How does a binder hold on to a surface with so few long side chains to grasp? This site on a SnoaL-like domain-containing protein from leotiomyceta combined a glycine-rich loop, a short helical stretch and several largely hydrophobic strands. The starting design was a helical minibinder of 89 residues. All structures and binding effects described here were computed, not measured.

Target sequence: MATATASAKWPDVGEVPQWLKNWLDDFYALADTQGDEASRKFAAHFAEDGVQYGLGGPLRGREAIVQARAPGWKPMDWRKHEVLQIFTARRDYSDVLVQGRITAVFKNKQEVSGEFAVQIVFDDVSAPEPKAVLYKNWSISVNLIINRRQKLPC

Starting binder: SEEEELMDELVKIAEKIAKSDKPLTKKQLKKMAGLIAKMGVPLTDENVDLLAEQVEKFKREVKERGVKNVSAAALLLLTEFVATAKAAQ

The two are predicted to dock like this:
């Protein structure tokens, strides 16, 4: 199964770090895995005082982050996060904007895809296992018409 | 289950709001907030404001990007809203 970053577009900023590819691939694989163990490993990608901003407010610390996992799965059979593009102004990639797509299949067999943009800030990118101190969703767009072409400026 | 029925009702209301040309009303918002409260999310000004923000964004997205499966899109967003609002308290 392809990793979340397998087809991602990386910025022309410094050297793309392998730790970040690994972090994103592991993080989203865990996001896409149901169960208590996956939920705890997901939350372990955050610093102890890390904050994940959800649509219903901030999840402060690992316990809150774990608690949101099972309810978010409740209507779903399957989901997949994909990283589409990564942006940063920092050569060490300590603060990134990730443009991604989530696809979900519900228990009623309906399918939806949505694009999202999230900021991820890391505590110490030189550590063996960098941790997110902030995961903040800036937007989600449900991409309901895939065949629409946008006119581009010349 | 009762929670599934509440979510189904929420999704129907959100779909109706998104497909309508009329603005989101306070009555519609209050009805949605009441259903979400029955699912365990406290009725605070912050939670109601967040709900309104998400519903308004959803409505704009449906209108601007067209409609493929509005009910499934609503289910995606409302599930995440409820899950995170419960955990954030």
């Amino acid at each position: 199964m392809a990793t979340a970053t397998a087809s991602a577009k990386w910025p022309d900023v410094g050297e793309v770090p392998q730790w970040l590819k690994n972090w994103l691939d592991d993080f989203y694989a865990l996001a896409d895995t149901q169960g208590d163990e996956a939920s705890r490993k997901f939350a372990a990608h955050f610093a102890e005082d890390g904050v994940q901003y959800g649509l219903g407010g901030p999840l402060r610390g690992r316990e809150a982050i774990v608690q949101a996992r099972a309810p978010g799965w409740k209507p779903m059979d399957w989901r997949k996060h994909e990283v589409l593009q990564i942006f940063t102004a920092r050569r060490d990639y300590s603060d990134v904007l990730v443009q991604g797509r989530i696809t979900a299949v519900f228990k009623n067999k309906q399918e939806v895809s949505g694009e999202f943009a999230v900021q991820i800030v890391f505590d110490d990118v030189s550590a063996p296992e960098p941790k997110a101190v902030l995961y903040k969703n800036w937007s989600i767009s449900v991409n309901l018409i895939i065949n629409r072409r946008q006119k581009l400026p010349c | 289950s009762e929670e599934e029925e509440l979510m189904d009702e929420l999704v129907k209301i959100a779909e109706k709001i998104a497909k309508s040309d009329k603005p989101l009303t306070k009555k519609q918002l209050k009805k949605m907030a009441g259903l979400i409260a029955k699912m365990g999310v406290p009725l605070t000004d912050e939670n109601v404001d967040l709900l309104a923000e998400q519903v308004e964004k959803f409505k704009r997205e449906v209108k601007e990007r067209g409609v493929k499966n509005v009910s499934a899109a609503a289910l995606l967003l409302l599930t995440e809203f409820v899950a995170t609002a419960k955990a954030a308290q």

The binder's helix 4 lay across the site, reaching from the target's F106 and V112 to its G54–L59 loop, with helix 3 alongside. Changes always refer to the binder.

The first trial was R65W+G66M. R65, on helix 3, had rested against the target's S141 and N143, and the following loop residue, G66, grazed its L144. Introduced into the binder, the pair severely compromised predicted affinity. No reliable bound arrangement emerged; the added bulk or the loss of a flexible glycine may have been responsible.

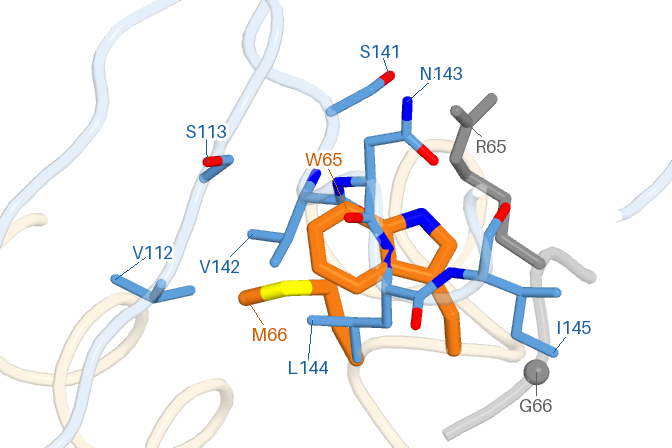
R65W+G66M overlaid on the earlier pose near target S141, N143 and L144, with old side chains gray, new ones orange and target residues blue. These views use one predicted model apiece and draw its polar contacts as dashes; a bond that most other predictions lack is treated as absent in the text.

In E64Q+F81Y, E64 on helix 3 had no lasting target contact, while F81 on helix 4 lay against the target's L55 and G56. Grafting these onto the starting design left its predicted grip about the same, and they were not kept. Q64 stayed clear and tyrosine made the same contacts as phenylalanine, presumably because the ring did the work.

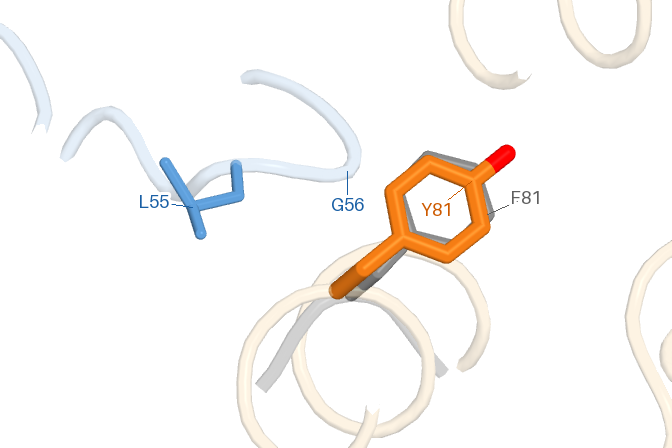
F81Y beside target L55 and G56.

A72G+L75R altered the beginning of helix 4, where A72 had touched the target's F106 and Q110, and L75 its P75 and F106. The predicted effect was stronger binding, and this became the best design so far. Arginine stayed against F106 and hydrogen-bonded to Q110, while G72 made only glancing contact. The binder's N69 also gained a hydrogen bond to the target's E111 backbone. A long chain with a polar tip may suit this partly polar edge, though the glycine's share could not be separated.

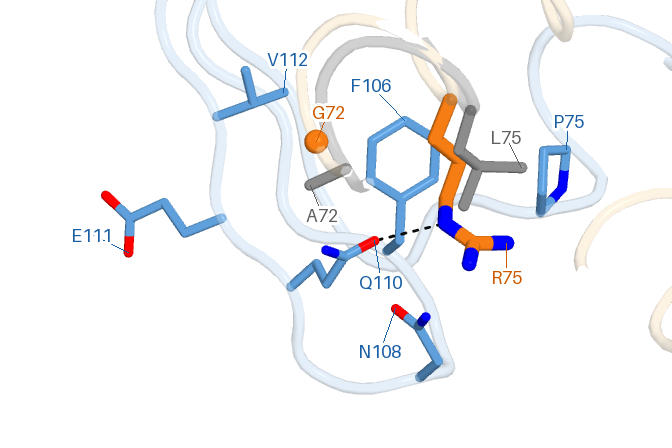
L75R and A72G near target P75, F106, Q110 and V112.

Next came E3A+T84I. E3, on helix 1, had formed a salt bridge with the target's K74. T84, on helix 4, sat against target G54 and L59 and hydrogen-bonded to the backbone of L55 and G56. With both changes in place, the target was predicted to be engaged far worse than by the best design so far. Isoleucine still touched the loop but had no hydroxyl to offer it, and the salt bridge was gone. Either loss could have mattered.

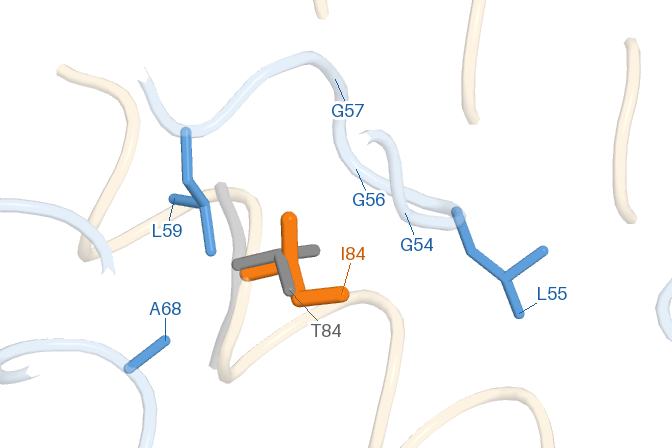
T84I against target G54, L55, G56 and L59.

E80Y+A85L replaced two helix 4 residues that had contacted the target's L55 and G56, respectively. The computed result was much weaker binding. Tyrosine reached instead to target M76 and I102 and hydrogen-bonded to its R79, while leucine scarcely met G56. The binder's T84 lost its hydrogen bond to G56, suggesting that the larger residues disturbed the seating on the loop.

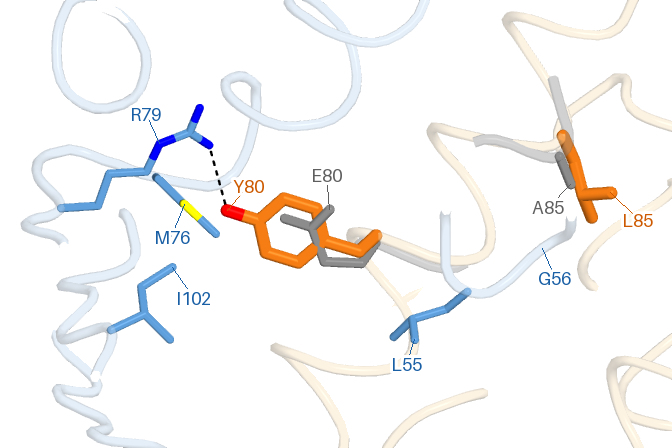
E80Y and A85L among target L55, G56, M76, R79 and I102.

In E61P+A83F, E61 on helix 3 had only brushed the target's I140, and A83 on helix 4 lay against its P71. If these changes were made, binding was expected to be far poorer. The complex could not be modelled with confidence. Proline can break a helix, and phenylalanine may not fit where a methyl group did.

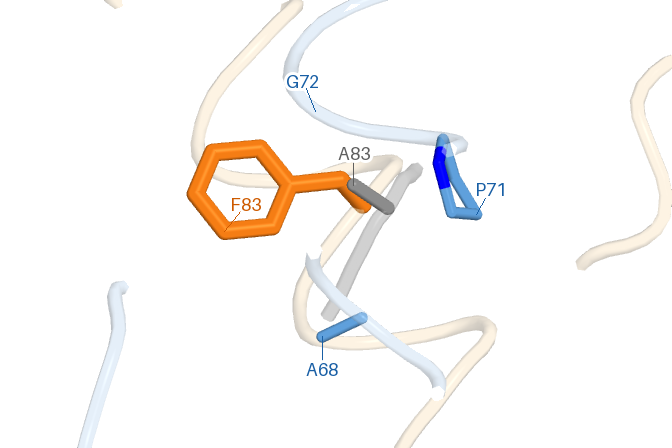
A83F overlaid on the earlier pose beside target A68, P71 and G72.

N47Q+A88S involved N47 on helix 3, which had no stable contact, and A88 near the end of helix 4, which touched the target's G57. Together they improved predicted affinity and were carried forward. Q47 hydrogen-bonded to the target's G56 backbone, while S88 kept the G57 contact and bonded to the P58 backbone. Glutamine's extra reach and serine's small hydroxyl both plausibly suited a loop whose glycines leave the main chain exposed.

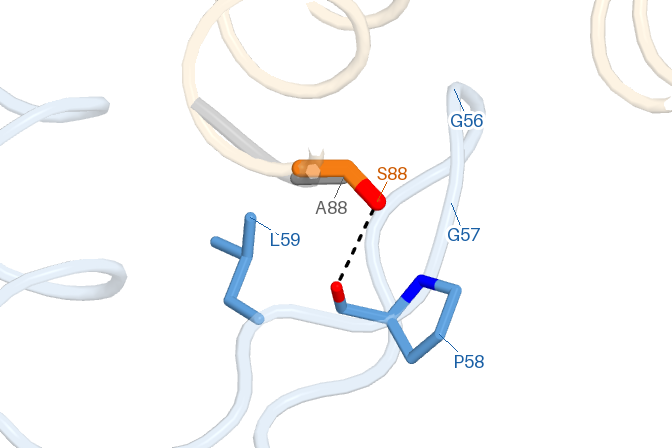
A88S beside target G56, G57, P58 and L59.

S71Y+A87I again changed helix 4. S71 had hydrogen-bonded to the target's Q110, and A87 nestled against its Q67 and A68. Grafting the pair onto the best design so far greatly loosened its modelled grip. Isoleucine added contacts with target L59 and A64, but tyrosine hardly reached Q110, and the hydrogen bonds from binder N69 and R75 disappeared too. The larger side chains may have strained the fit of the helix.

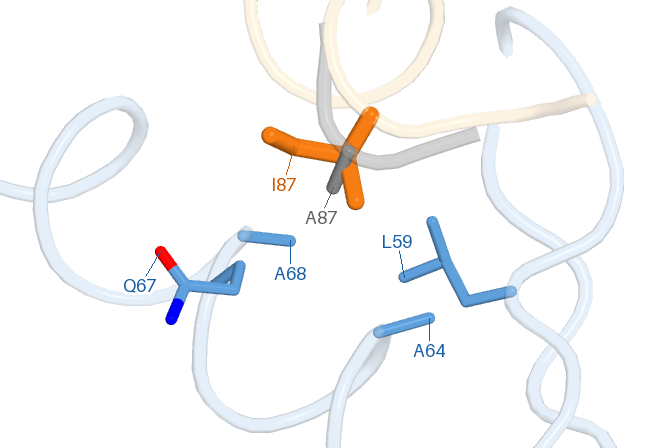
A87I among target L59, A64, Q67 and A68.

V67L+F81Y paired a change at loop residue V67, which touched the target's L144, with another test of the ring against its L55 and G56. The predicted effect was neither stronger nor weaker binding, so neither change was retained. Leucine shifted to target V142, apparently trading one hydrophobic contact for another, and tyrosine again stood in for phenylalanine.

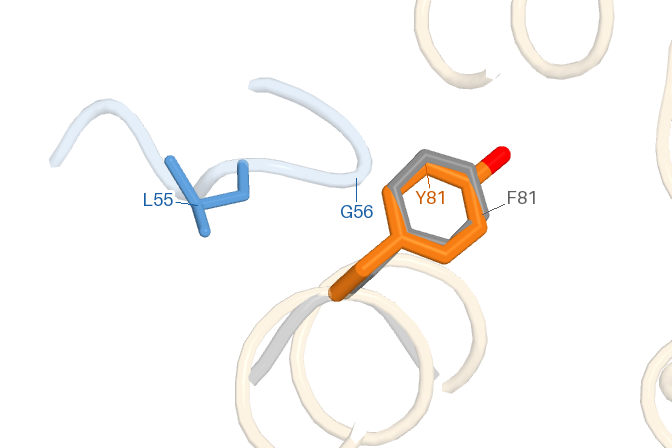
F81Y next to target L55 and G56.

In Q54L+R75K, Q54 on helix 3 had lain against the target's L55, while R75 touched its F106 and bonded to Q110. With these in place, the target was predicted to be engaged better, making this the best design so far. Lysine kept the F106 contact but not the hydrogen bond, and L54 only skimmed L55. The contacts did not explain the gain, although the bond to Q110 was evidently dispensable.

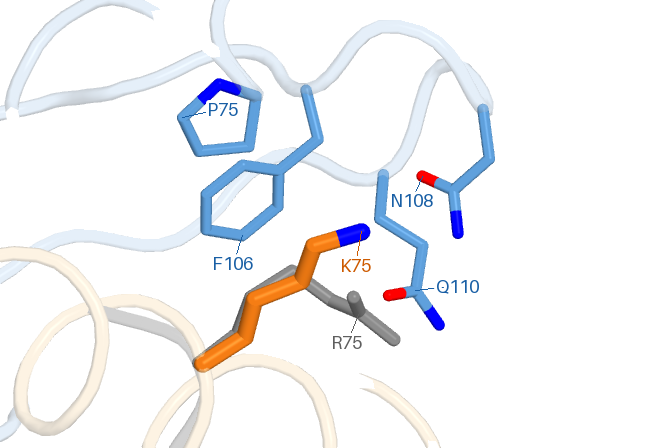
R75K near target P75, F106 and Q110.

L76Q+A87F changed two helix 4 residues: L76, against the target's V112, and A87, against its Q67 and A68. Binding was computed to be much weaker, with no dependable docking arrangement. Glutamine put a polar group on a hydrophobic patch, and phenylalanine probably crowded the target's helix.

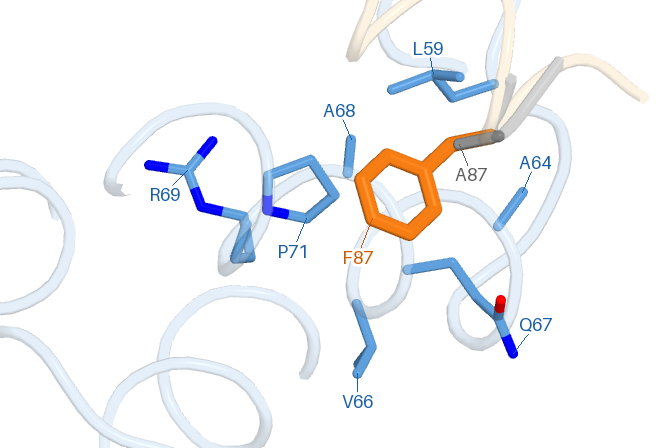
A87F overlaid on the earlier pose near target L59, A64, Q67 and A68.

L50M+T84E concerned L50 on helix 3, which touched the target's G56, and T84, with its backbone hydrogen bonds to the same loop. With these changes, binding was expected to be far poorer. Methionine touched G56 and G57, and glutamate kept backbone bonds to L55 and G56 but lost L59. Hydrogen bonding alone thus seemed insufficient; burying a longer, charged side chain may have been costly, although methionine could have contributed.

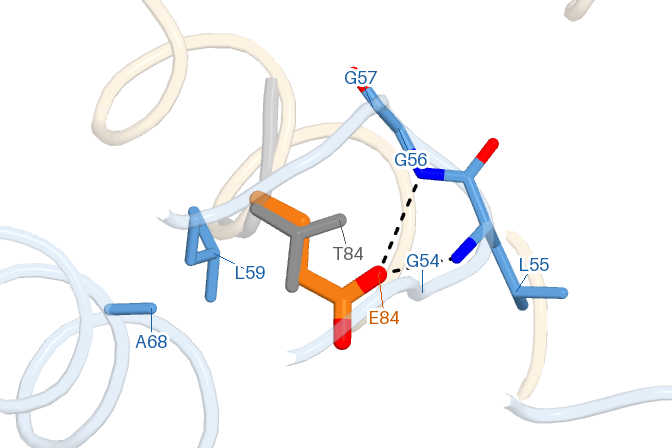
T84E beside target G54, L55, G56 and L59.

In V67H+S88E, V67 had by now only slight contact with the target's V142, while S88 touched its G57 and bonded to the P58 backbone. Introducing the pair sharply reduced predicted affinity. Histidine merely grazed target L144, and glutamate lay against G57 and P58 without the hydrogen bond. A carboxylate cannot normally donate to a backbone carbonyl as serine can, which may account for part of the loss.

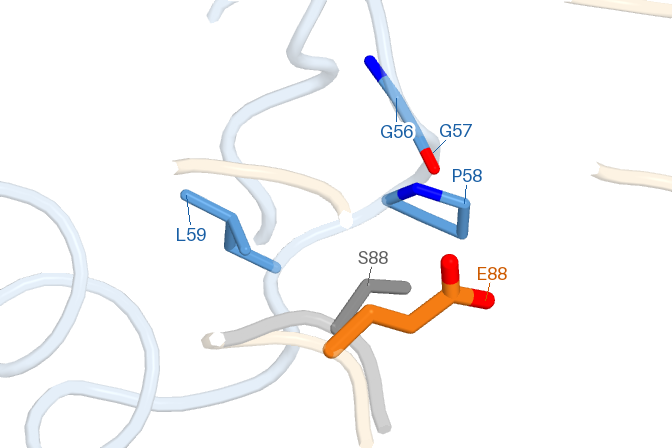
S88E beside target G57 and P58.

Q47F+E80K replaced the glutamine bonded to the target's G56 backbone and the glutamate resting on its L55. Grafting them onto the best design so far greatly weakened its predicted hold, leaving no trustworthy pose. Phenylalanine could not supply that bond, and lysine reversed a charge, perhaps unfavorably given the target's nearby R79.

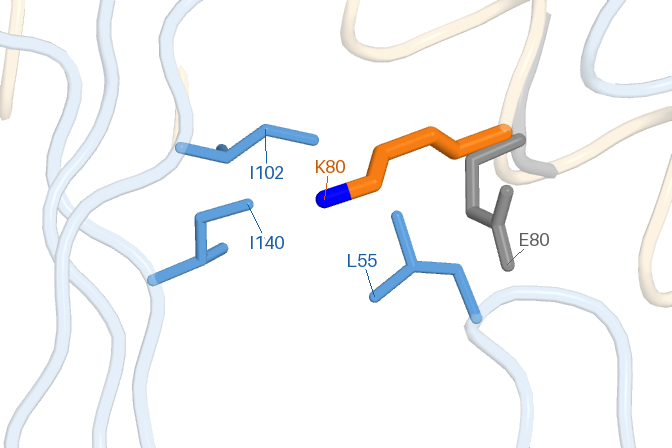
E80K overlaid on the earlier pose near target L55, I102 and I140.

L50G+F81V shrank two residues over the target's loop: L50 had covered G56, and F81 both L55 and G56. The modelled effect was much weaker binding. Neither replacement held a lasting contact, the binder shifted, and its S88 let go of target G57 and P58. The original side chains probably helped brace the binder on the loop.

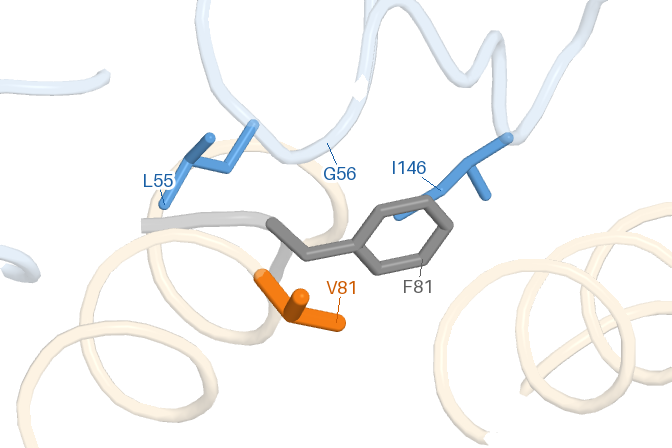
F81V near target L55, G56 and I146.

N69W+T84W replaced loop residue N69, lightly touching the target's Q110, E111 and V112, and the threonine seated on its glycine-rich loop. With both tryptophans in place, predicted engagement was far worse, and no credible complex was found. An indole was probably too large for threonine's niche, though the change at 69 may also have interfered.

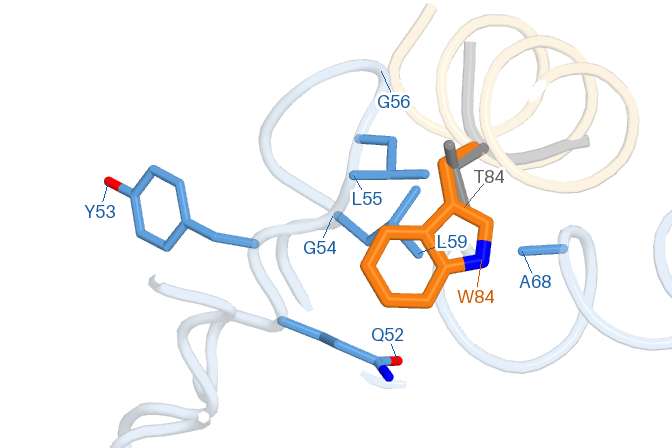
T84W near target G54, L55, G56 and L59.

The best design overall came from the tenth trial and carried N47Q+Q54L+A72G+L75K+A88S. It was predicted to bind far better than the starting design, with a confidently modelled interface.

Final binder: SEEEELMDELVKIAEKIAKSDKPLTKKQLKKMAGLIAKMGVPLTDEQVDLLAELVEKFKREVKERGVKNVSGAAKLLLTEFVATAKASQ

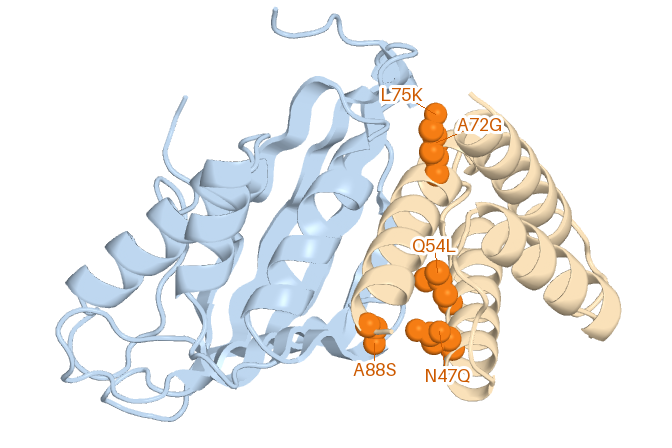
The final complex, with the target pale blue, the binder pale orange and the side chains that differ from the start as orange spheres.

The predictions favor a binder that reads the backbone of the target's G54–L59 loop with neutral polar side chains: threonine at 84, serine at 88 and glutamine at 47. Around these, they favor leucine at binder position 50 and an aromatic ring at 81, phenylalanine or tyrosine, to cover target L55 and G56. Binder positions 83, 85 and 87, close against the target's helix and loop, appear best left as alanine. Toward the strands, the favored design placed glycine at 72, lysine at 75 against target F106 and leucine at 76 against target V112, and it kept its own E3 and E80. Because changes came in pairs, these individual preferences remain inferences. The predictions argue against bulk at the close-fitting positions, glutamate at 84 or 88, proline within helix 3, and stripping away the hydrophobic cover over the loop.